# Minibinder substitutions against a Parachlamydiales antibiotic biosynthesis monooxygenase

The starting design is a 64-residue minibinder that rests two helices against an antibiotic biosynthesis monooxygenase from Parachlamydiales.

Target sequence: MFAVIYRGYVKTGCEAYYLECWTTVASYFVEECGALGSTLHKTDEGMWIAYSKWPDKATRDALWSSGKGEANAKLPLHVQEAINGLKLCLEEEKLLPEICMEVLEEIAPRRF

Starting binder: QEPRYSMLEMVSYLKEKYGISVNDNKKFFESFLAKAQEVYEKNNSKTVSESELEAIIEEVKKEQ

Co-folded model of the target and the binder:
């Protein structure tokens, strides 16, 4: 199982648009692309952090044309537009590399 | 009642009705999105009315 952390800073005044774009993209990836879940966070210091899980890295990478955040042209137009919205909203001078991870163990609450 | 628009729908509306695309109008969209977010906060809502949307457009045009 593959996991990835995305980190960045959202431009002042763009937070609502960023959240809406992120929700659109993340929902599509879970519903149609085999993603295993995504969570968006904001730290006390103002960094926006997304954590996403996938079956493997290749499944995630197939959605991107260059592996540098360029949308795959096969994605629906509304998803491609939402991805462009994420890029518009991010502070380009504060971009951080993704963190790729192997999931070693996962403990979750039991549902009763 | 008037049509209501999410942020993504507002961006599409600007492109379709006014020919204002994000890639060619980044400064316009930065101001527009900030004002639309203020309306979200004022209304405690995730949509704006068409009247609110047109008012935001006019306000941003006056600033540009």
């Amino acid at each position: 199982m593959f996991a990835v952390i995305y980190r960045g800073y959202v431009k002042t005044g763009c937070e609502a648009y960023y959240l809406e774009c992120w929700t659109t993209v993340a929902s599509y990836f879970v519903e149609e692309c085999g993603a295993l879940g995504s969570t968006l966070h904001k730290t006390d210091e103002g960094m926006w952090i997304a954590y996403s899980k996938w079956p493997d890295k290749a499944t995630r990478d197939a959605l991107w044309s260059s592996g540098k955040g360029e949308a795959n042209a096969k994605l629906p137009l509304h998803v491609q537009e939402a991805i462009n919205g994420l890029k518009l909203c991010l502070e380009e001078e504060k971009l951080l590399p993704e963190i790729c991870m192997e999931v070693l163990e996962e403990i979750a609450p039991r549902r009763f | 009642q008037e049509p209501r628009y999410s942020m993504l729908e507002m961006v599409s509306y600007l492109k379709e009705k006014y020919g204002i695309s994000v890639n060619d109008n980044k400064k316009f969209f930065e101001s527009f999105l900030a004002k639309a977010q203020e309306v979200y906060e004022k209304n405690n809502s995730k949509t704006v009315s068409e009247s609110e949307l047109e008012a935001i457009i006019e306000e941003v045009k006056k600033e540009q």

Binder helix 1 lays Met7, Leu8 and Val11 against the target helix carrying Ala16, Tyr17 and Glu20. Helix 2 reaches the same helix and the neighbouring loop at Lys11 and Gly13, while the binder's loop residue Val22 touches target Leu88. All structures and outcomes here are computed predictions for the interface, not measurements. Each candidate is made from, and compared with, the best design so far, called the parent.

Candidate 1. K26I, F29V, A34S and Q37H all fall in helix 2. In the parent, Lys26 grazes target Leu88, Phe29 has no steady contact, Ala34 makes a backbone hydrogen bond with target Gly13, and Gln37 hydrogen-bonds to target Glu15 and Ala16. Predicted binding is much weaker. The pose shifts: Ile26 and Val29 meet target Asn84 and Leu88, but Ser34 loses Gly13, His37 only brushes target Thr12, and binder Met7 leaves Ala16 and Glu20. Losing these anchors probably outweighs the gains, though no single substitution can be blamed.

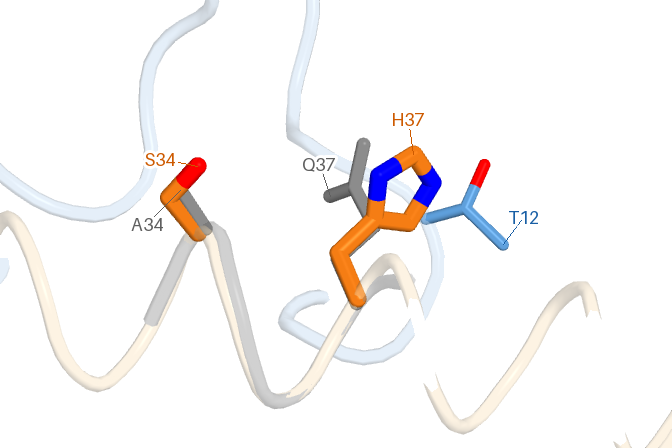
Q37H and A34S near target Thr12, with the old binder laid onto the new pose; old side chains are gray, new ones orange and target residues blue. Here and below, any dashes link polar atoms that lie close in one sampled model; the text counts only contacts that most of the models share.

Candidate 2. A34P replaces the helix 2 alanine that lies against target Gly13 and hydrogen-bonds to its backbone. The modelled interface improves, and this becomes the parent. Proline has no amide hydrogen to donate, and the bond disappears, but its ring still rests on Gly13. Binder Lys15 gains a salt bridge to target Glu81 and Leu33 reaches target Cys14, while Glu30 loses its bridge to target Lys11. A side chain larger than alanine may sit more snugly against the glycine.

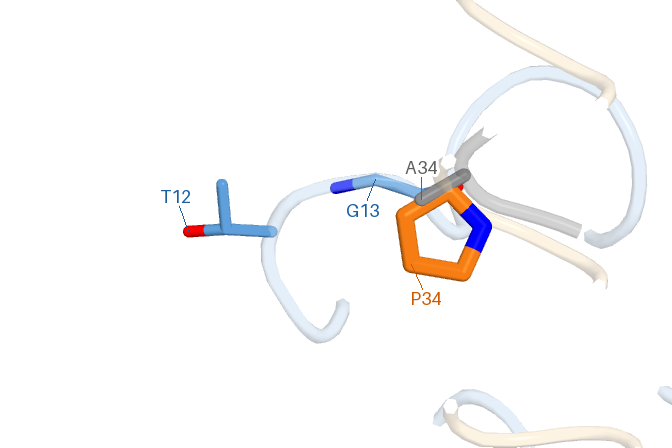
A34P beside target Thr12 and Gly13.

Candidate 3. L8F enlarges a helix 1 residue that contacts target Tyr17, Glu20 and Cys21. Predicted binding is about the same, so Leu8 stays. The ring extends to target His78, Glu81 and Ala82 and keeps the backbone hydrogen bond to Glu20, but no longer packs against that residue. The site seems to accept extra bulk without rewarding it.

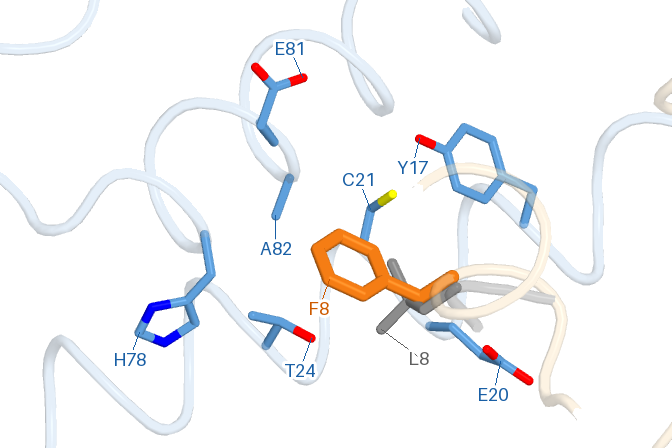
L8F among target Tyr17, Glu20, Cys21, His78, Glu81 and Ala82.

Candidate 4. S6T, L8I, F29L and N44P come together. Ser6, just before helix 1, hydrogen-bonds to target Glu20, Leu8 sits on target Tyr17, Glu20 and Cys21, Phe29 skims target Leu88, and the loop residue Asn44 has no steady contact. The candidate is predicted to bind more tightly, and all four are carried forward. Ile8 keeps the leucine's contacts, Leu29 settles onto Leu88, and the binder's Glu30 regains target Lys11. Thr6 gives up the hydrogen bond, and Pro44 stays off the interface. The gain cannot be assigned to any one change.

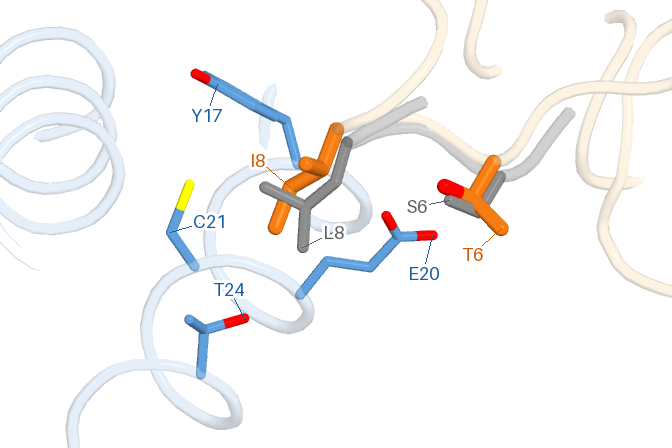
L8I and S6T with target Tyr17, Glu20, Cys21 and Thr24.

Candidate 5. M7F, K15F, L29V and L33Y alter both helices. Met7 covers target Ala16, Tyr17 and Glu20, Lys15 pairs with target Glu81, Leu29 touches target Leu88, and Leu33 lies on target Cys14 and Tyr17. The modelled interface deteriorates sharply, and the parent stands. No reliable pose emerges, so there are no new contacts to read. Aromatic rings at 7 and 33 may crowd the area around Tyr17, and Phe15 cannot form a salt bridge.

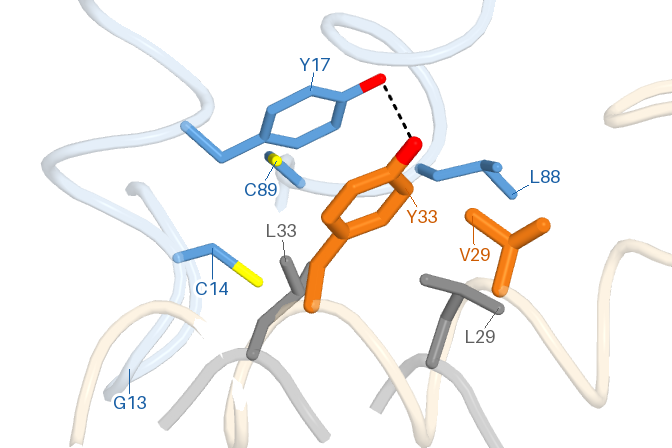
L33Y and L29V with target Cys14, Tyr17 and Leu88.

Candidate 6. E30L removes the helix 2 carboxylate that pairs with target Lys11. Predicted binding hardly moves, and Glu30 is kept. Leu30 lies against target Lys11 and Leu88, so nonpolar contact apparently makes up for the salt bridge.

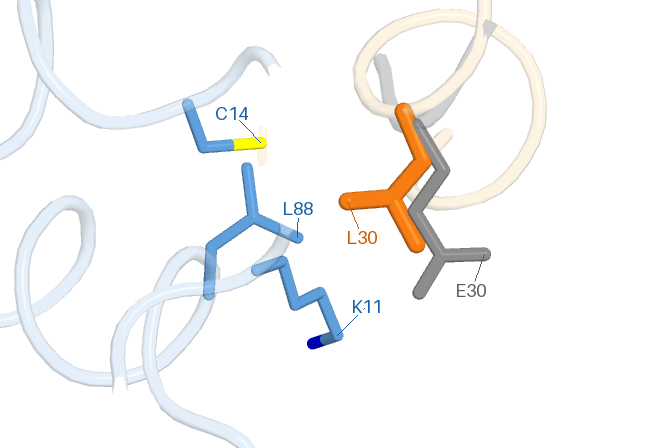
E30L near target Lys11, Cys14 and Leu88.

Candidate 7. L29F restores the original phenylalanine where leucine rests on target Leu88. The candidate is predicted to bind about as well as the parent, which is retained. Phe29 makes only glancing contact, and binder Lys26 also comes away from Leu88. This suggests that F29L alone does not account for the gain in candidate 4.

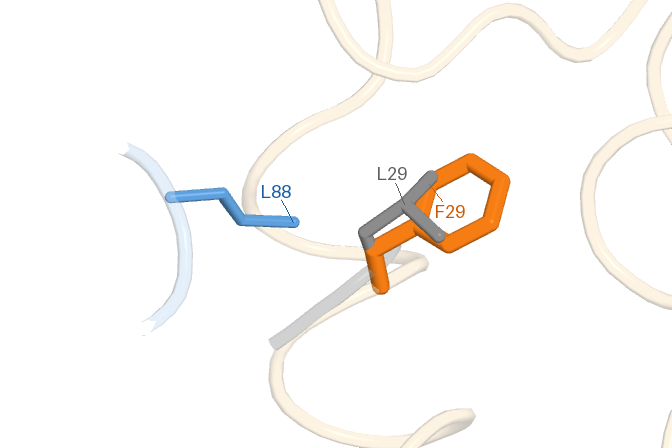
L29F beside target Leu88.

Candidate 8. N23E changes a loop residue that just reaches target Asn84. The modelled interface is essentially unchanged in quality, so Asn23 remains. Glu23 hydrogen-bonds to Asn84, and binder Val22 now touches it too. A polar bond at the edge may gain little over bonding to water.

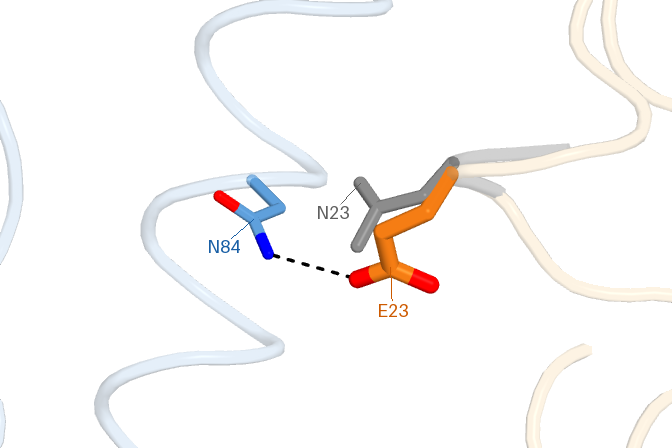
N23E beside target Asn84.

Candidate 9. T6K, K26E, P34A and Q37N are combined. Thr6 brushes target Glu20, and Lys26 touches target Leu88 and pairs with Glu92, close to the like charge of Lys11. Pro34 rests on target Gly13, and Gln37 hydrogen-bonds to target Glu15 and Ala16. This candidate is predicted to bind far worse and is dropped. Lys6 remains marginal, Glu26 keeps Leu88 but loses the salt bridge, and Ala34 scarcely meets Gly13. The shorter Asn37 holds the Ala16 backbone but misses Glu15. A looser hold by helix 2 is a plausible cause, although the effects are not separated.

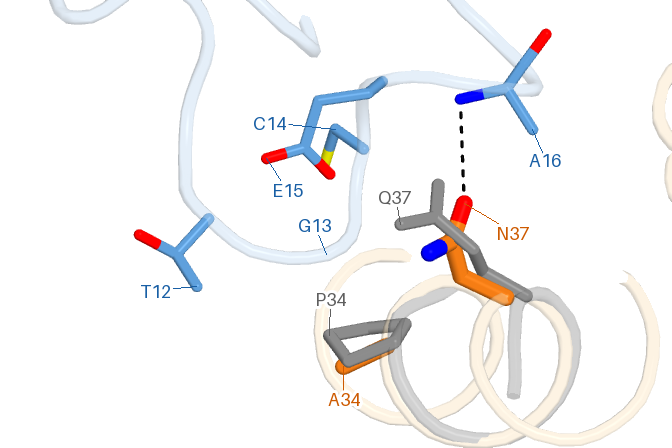
Q37N and P34A with target Gly13, Glu15 and Ala16.

Candidate 10. M7V, I8W, N23Q and E30D span the interface. Met7 and Ile8 both contact target Tyr17 and bond to Glu20 through their backbones, Asn23 grazes target Asn84, and Glu30 pairs with target Lys11. The candidate is predicted to bind more weakly, leaving the parent in place. Gln23 bonds to Asn84, Asp30 keeps the salt bridge, and Trp8 reaches target Ala82. However, Val7, Trp8 and the binder's unchanged Tyr40 all lose their hydrogen bonds to Glu20, which probably explains the decline.

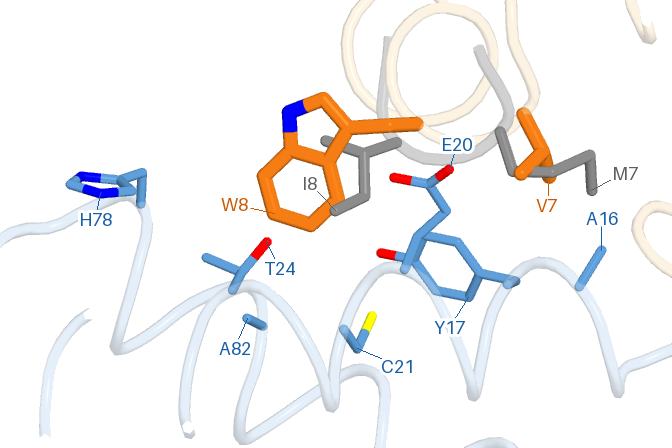
I8W and M7V with target Ala16, Tyr17, Glu20, Cys21 and Ala82.

Candidate 11. M7E, I8S, E30D and L33Y replace three residues that surround target Tyr17, along with the partner of target Lys11. Predicted binding is far weaker, and nothing is kept. The model cannot place the binder with confidence. Charged and polar groups at 7 and 8 likely strip away much of the hydrophobic cover on Tyr17.

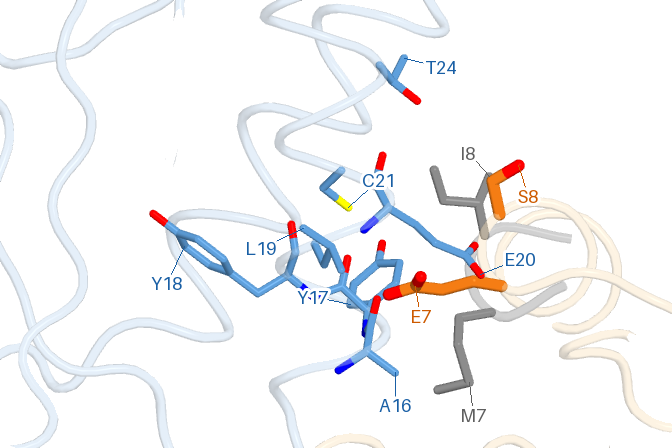
I8S and M7E near target Ala16, Tyr17, Glu20 and Cys21, with the variant laid onto the parent's pose.

Candidate 12. K17N changes a helix 1 lysine with no steady target contact. The binder is predicted to bind neither better nor worse, and Lys17 stays. Asn17 also remains clear of the target, which likely explains the indifference. Binder Val22 picks up target Asn84 without evident benefit.

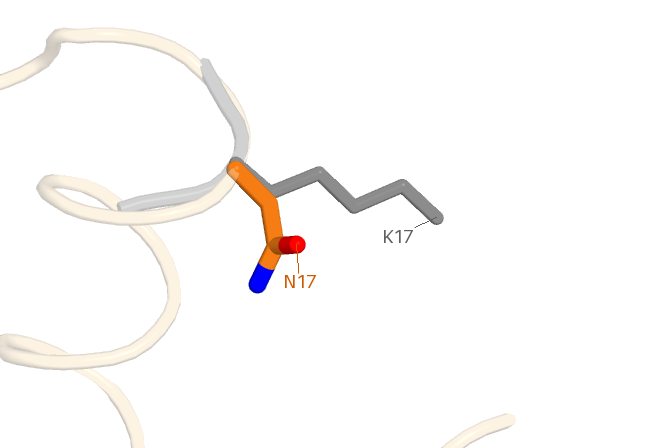
K17N, with no target residue near enough to draw.

Candidate 13. M7V, K26Q, L33H and Y40Q are made together. Met7 and Leu33 flank target Tyr17, Lys26 pairs with target Glu92, and Tyr40 touches target Ala16 and hydrogen-bonds to Glu20. The modelled interface deteriorates severely, so the parent is unchanged. No dependable pose is found. Val7 still allows a pose in candidate 10, so the other changes may contribute, perhaps through a polar His33 at a hydrophobic contact.

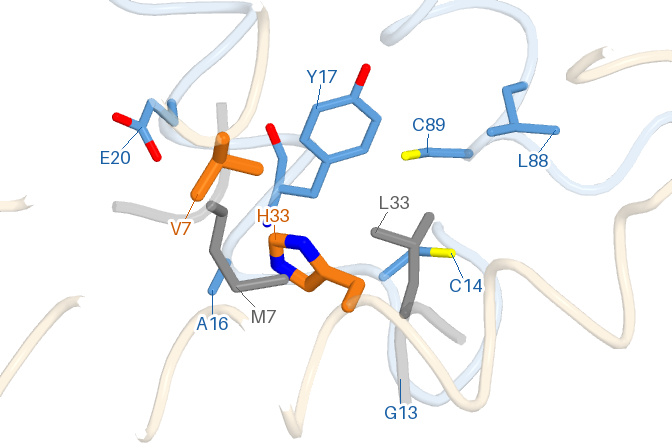
L33H and M7V with target Cys14, Ala16, Tyr17 and Glu20.

Candidate 14. P34H replaces the proline resting on target Gly13. Predicted binding is comparable, and Pro34 is retained. His34 lies against Gly13 and restores the backbone hydrogen bond. Covering the glycine thus seems to matter more than either that bond or proline's rigidity.

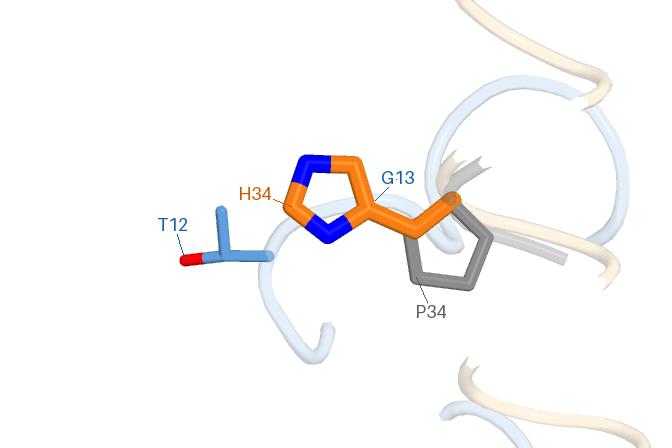
P34H beside target Thr12 and Gly13.

Candidate 15. E30D shortens the side chain that pairs with target Lys11. The modelled interface holds level, and Glu30 stays. Asp30 keeps the salt bridge, presumably because lysine is flexible enough to follow it. This substitution is therefore an unlikely cause of the losses in candidates 10 and 11.

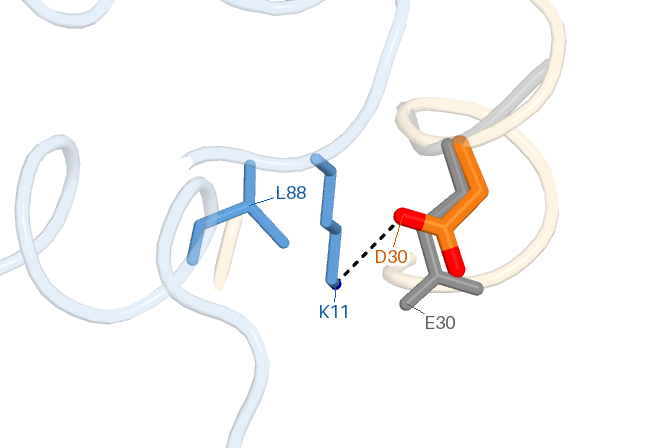
E30D near target Lys11 and Leu88.

Candidate 16. M7E alone replaces the methionine spanning target Ala16, Tyr17 and Glu20. The candidate is predicted to bind much more weakly and is discarded. It has no confident pose. Glutamate probably both removes hydrophobic contact and repels target Glu20, and this change could by itself account for candidate 11.

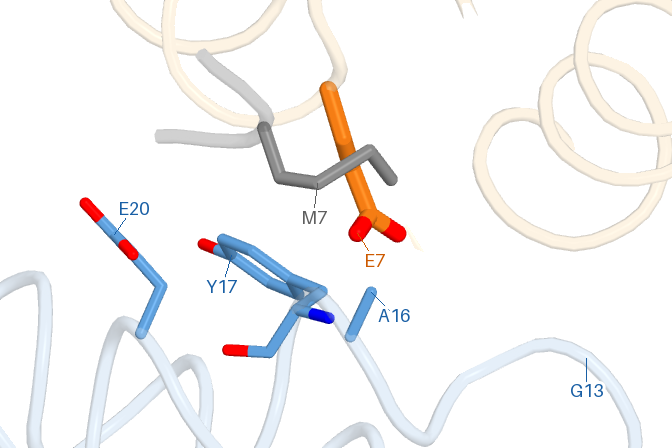
M7E with target Gly13, Ala16, Tyr17 and Glu20.

The best design overall is candidate 4, which carries S6T, L8I, F29L, A34P and N44P. Its interface is confidently modelled, and it is predicted to bind far better than the starting design.

Final binder: QEPRYTMIEMVSYLKEKYGISVNDNKKFLESFLPKAQEVYEKNPSKTVSESELEAIIEEVKKEQ

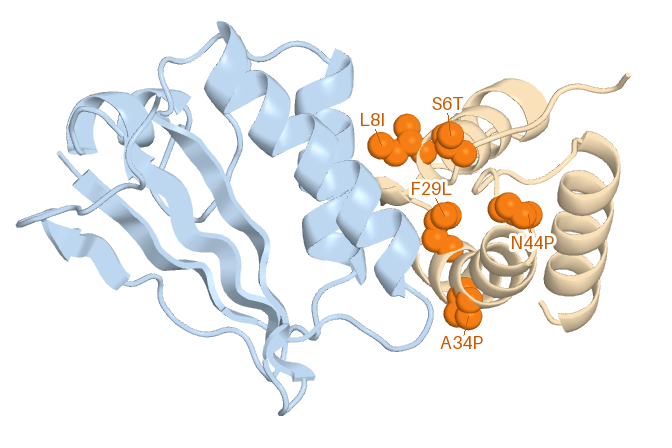
The final complex, with the target pale blue, the binder pale orange and side chains that differ from the start as orange spheres.

For this target, the predictions favor hydrophobic cover around Tyr17 from binder Met7, Ile8, Val11 and Leu33, with hydrogen bonds to target Glu20 from the backbone at 7 and 8 and from Tyr40. Position 7 has the clearest preference: keep methionine and avoid an acid. Position 8 accepts leucine, isoleucine or phenylalanine. On helix 2, the models favor proline or histidine at 34 against target Gly13, and glutamine at 37 to reach target Glu15 and Ala16. Replacements of Leu33, Gln37, Tyr40 and the salt-bridging Lys15 and Lys26 appear only in combinations that fare poorly, so keeping these residues is prudent, though their individual worth is untested. Binder positions 17, 23, 29 and 30 tolerate the single substitutions tried, and extra contacts near target Asn84 bring no predicted gain.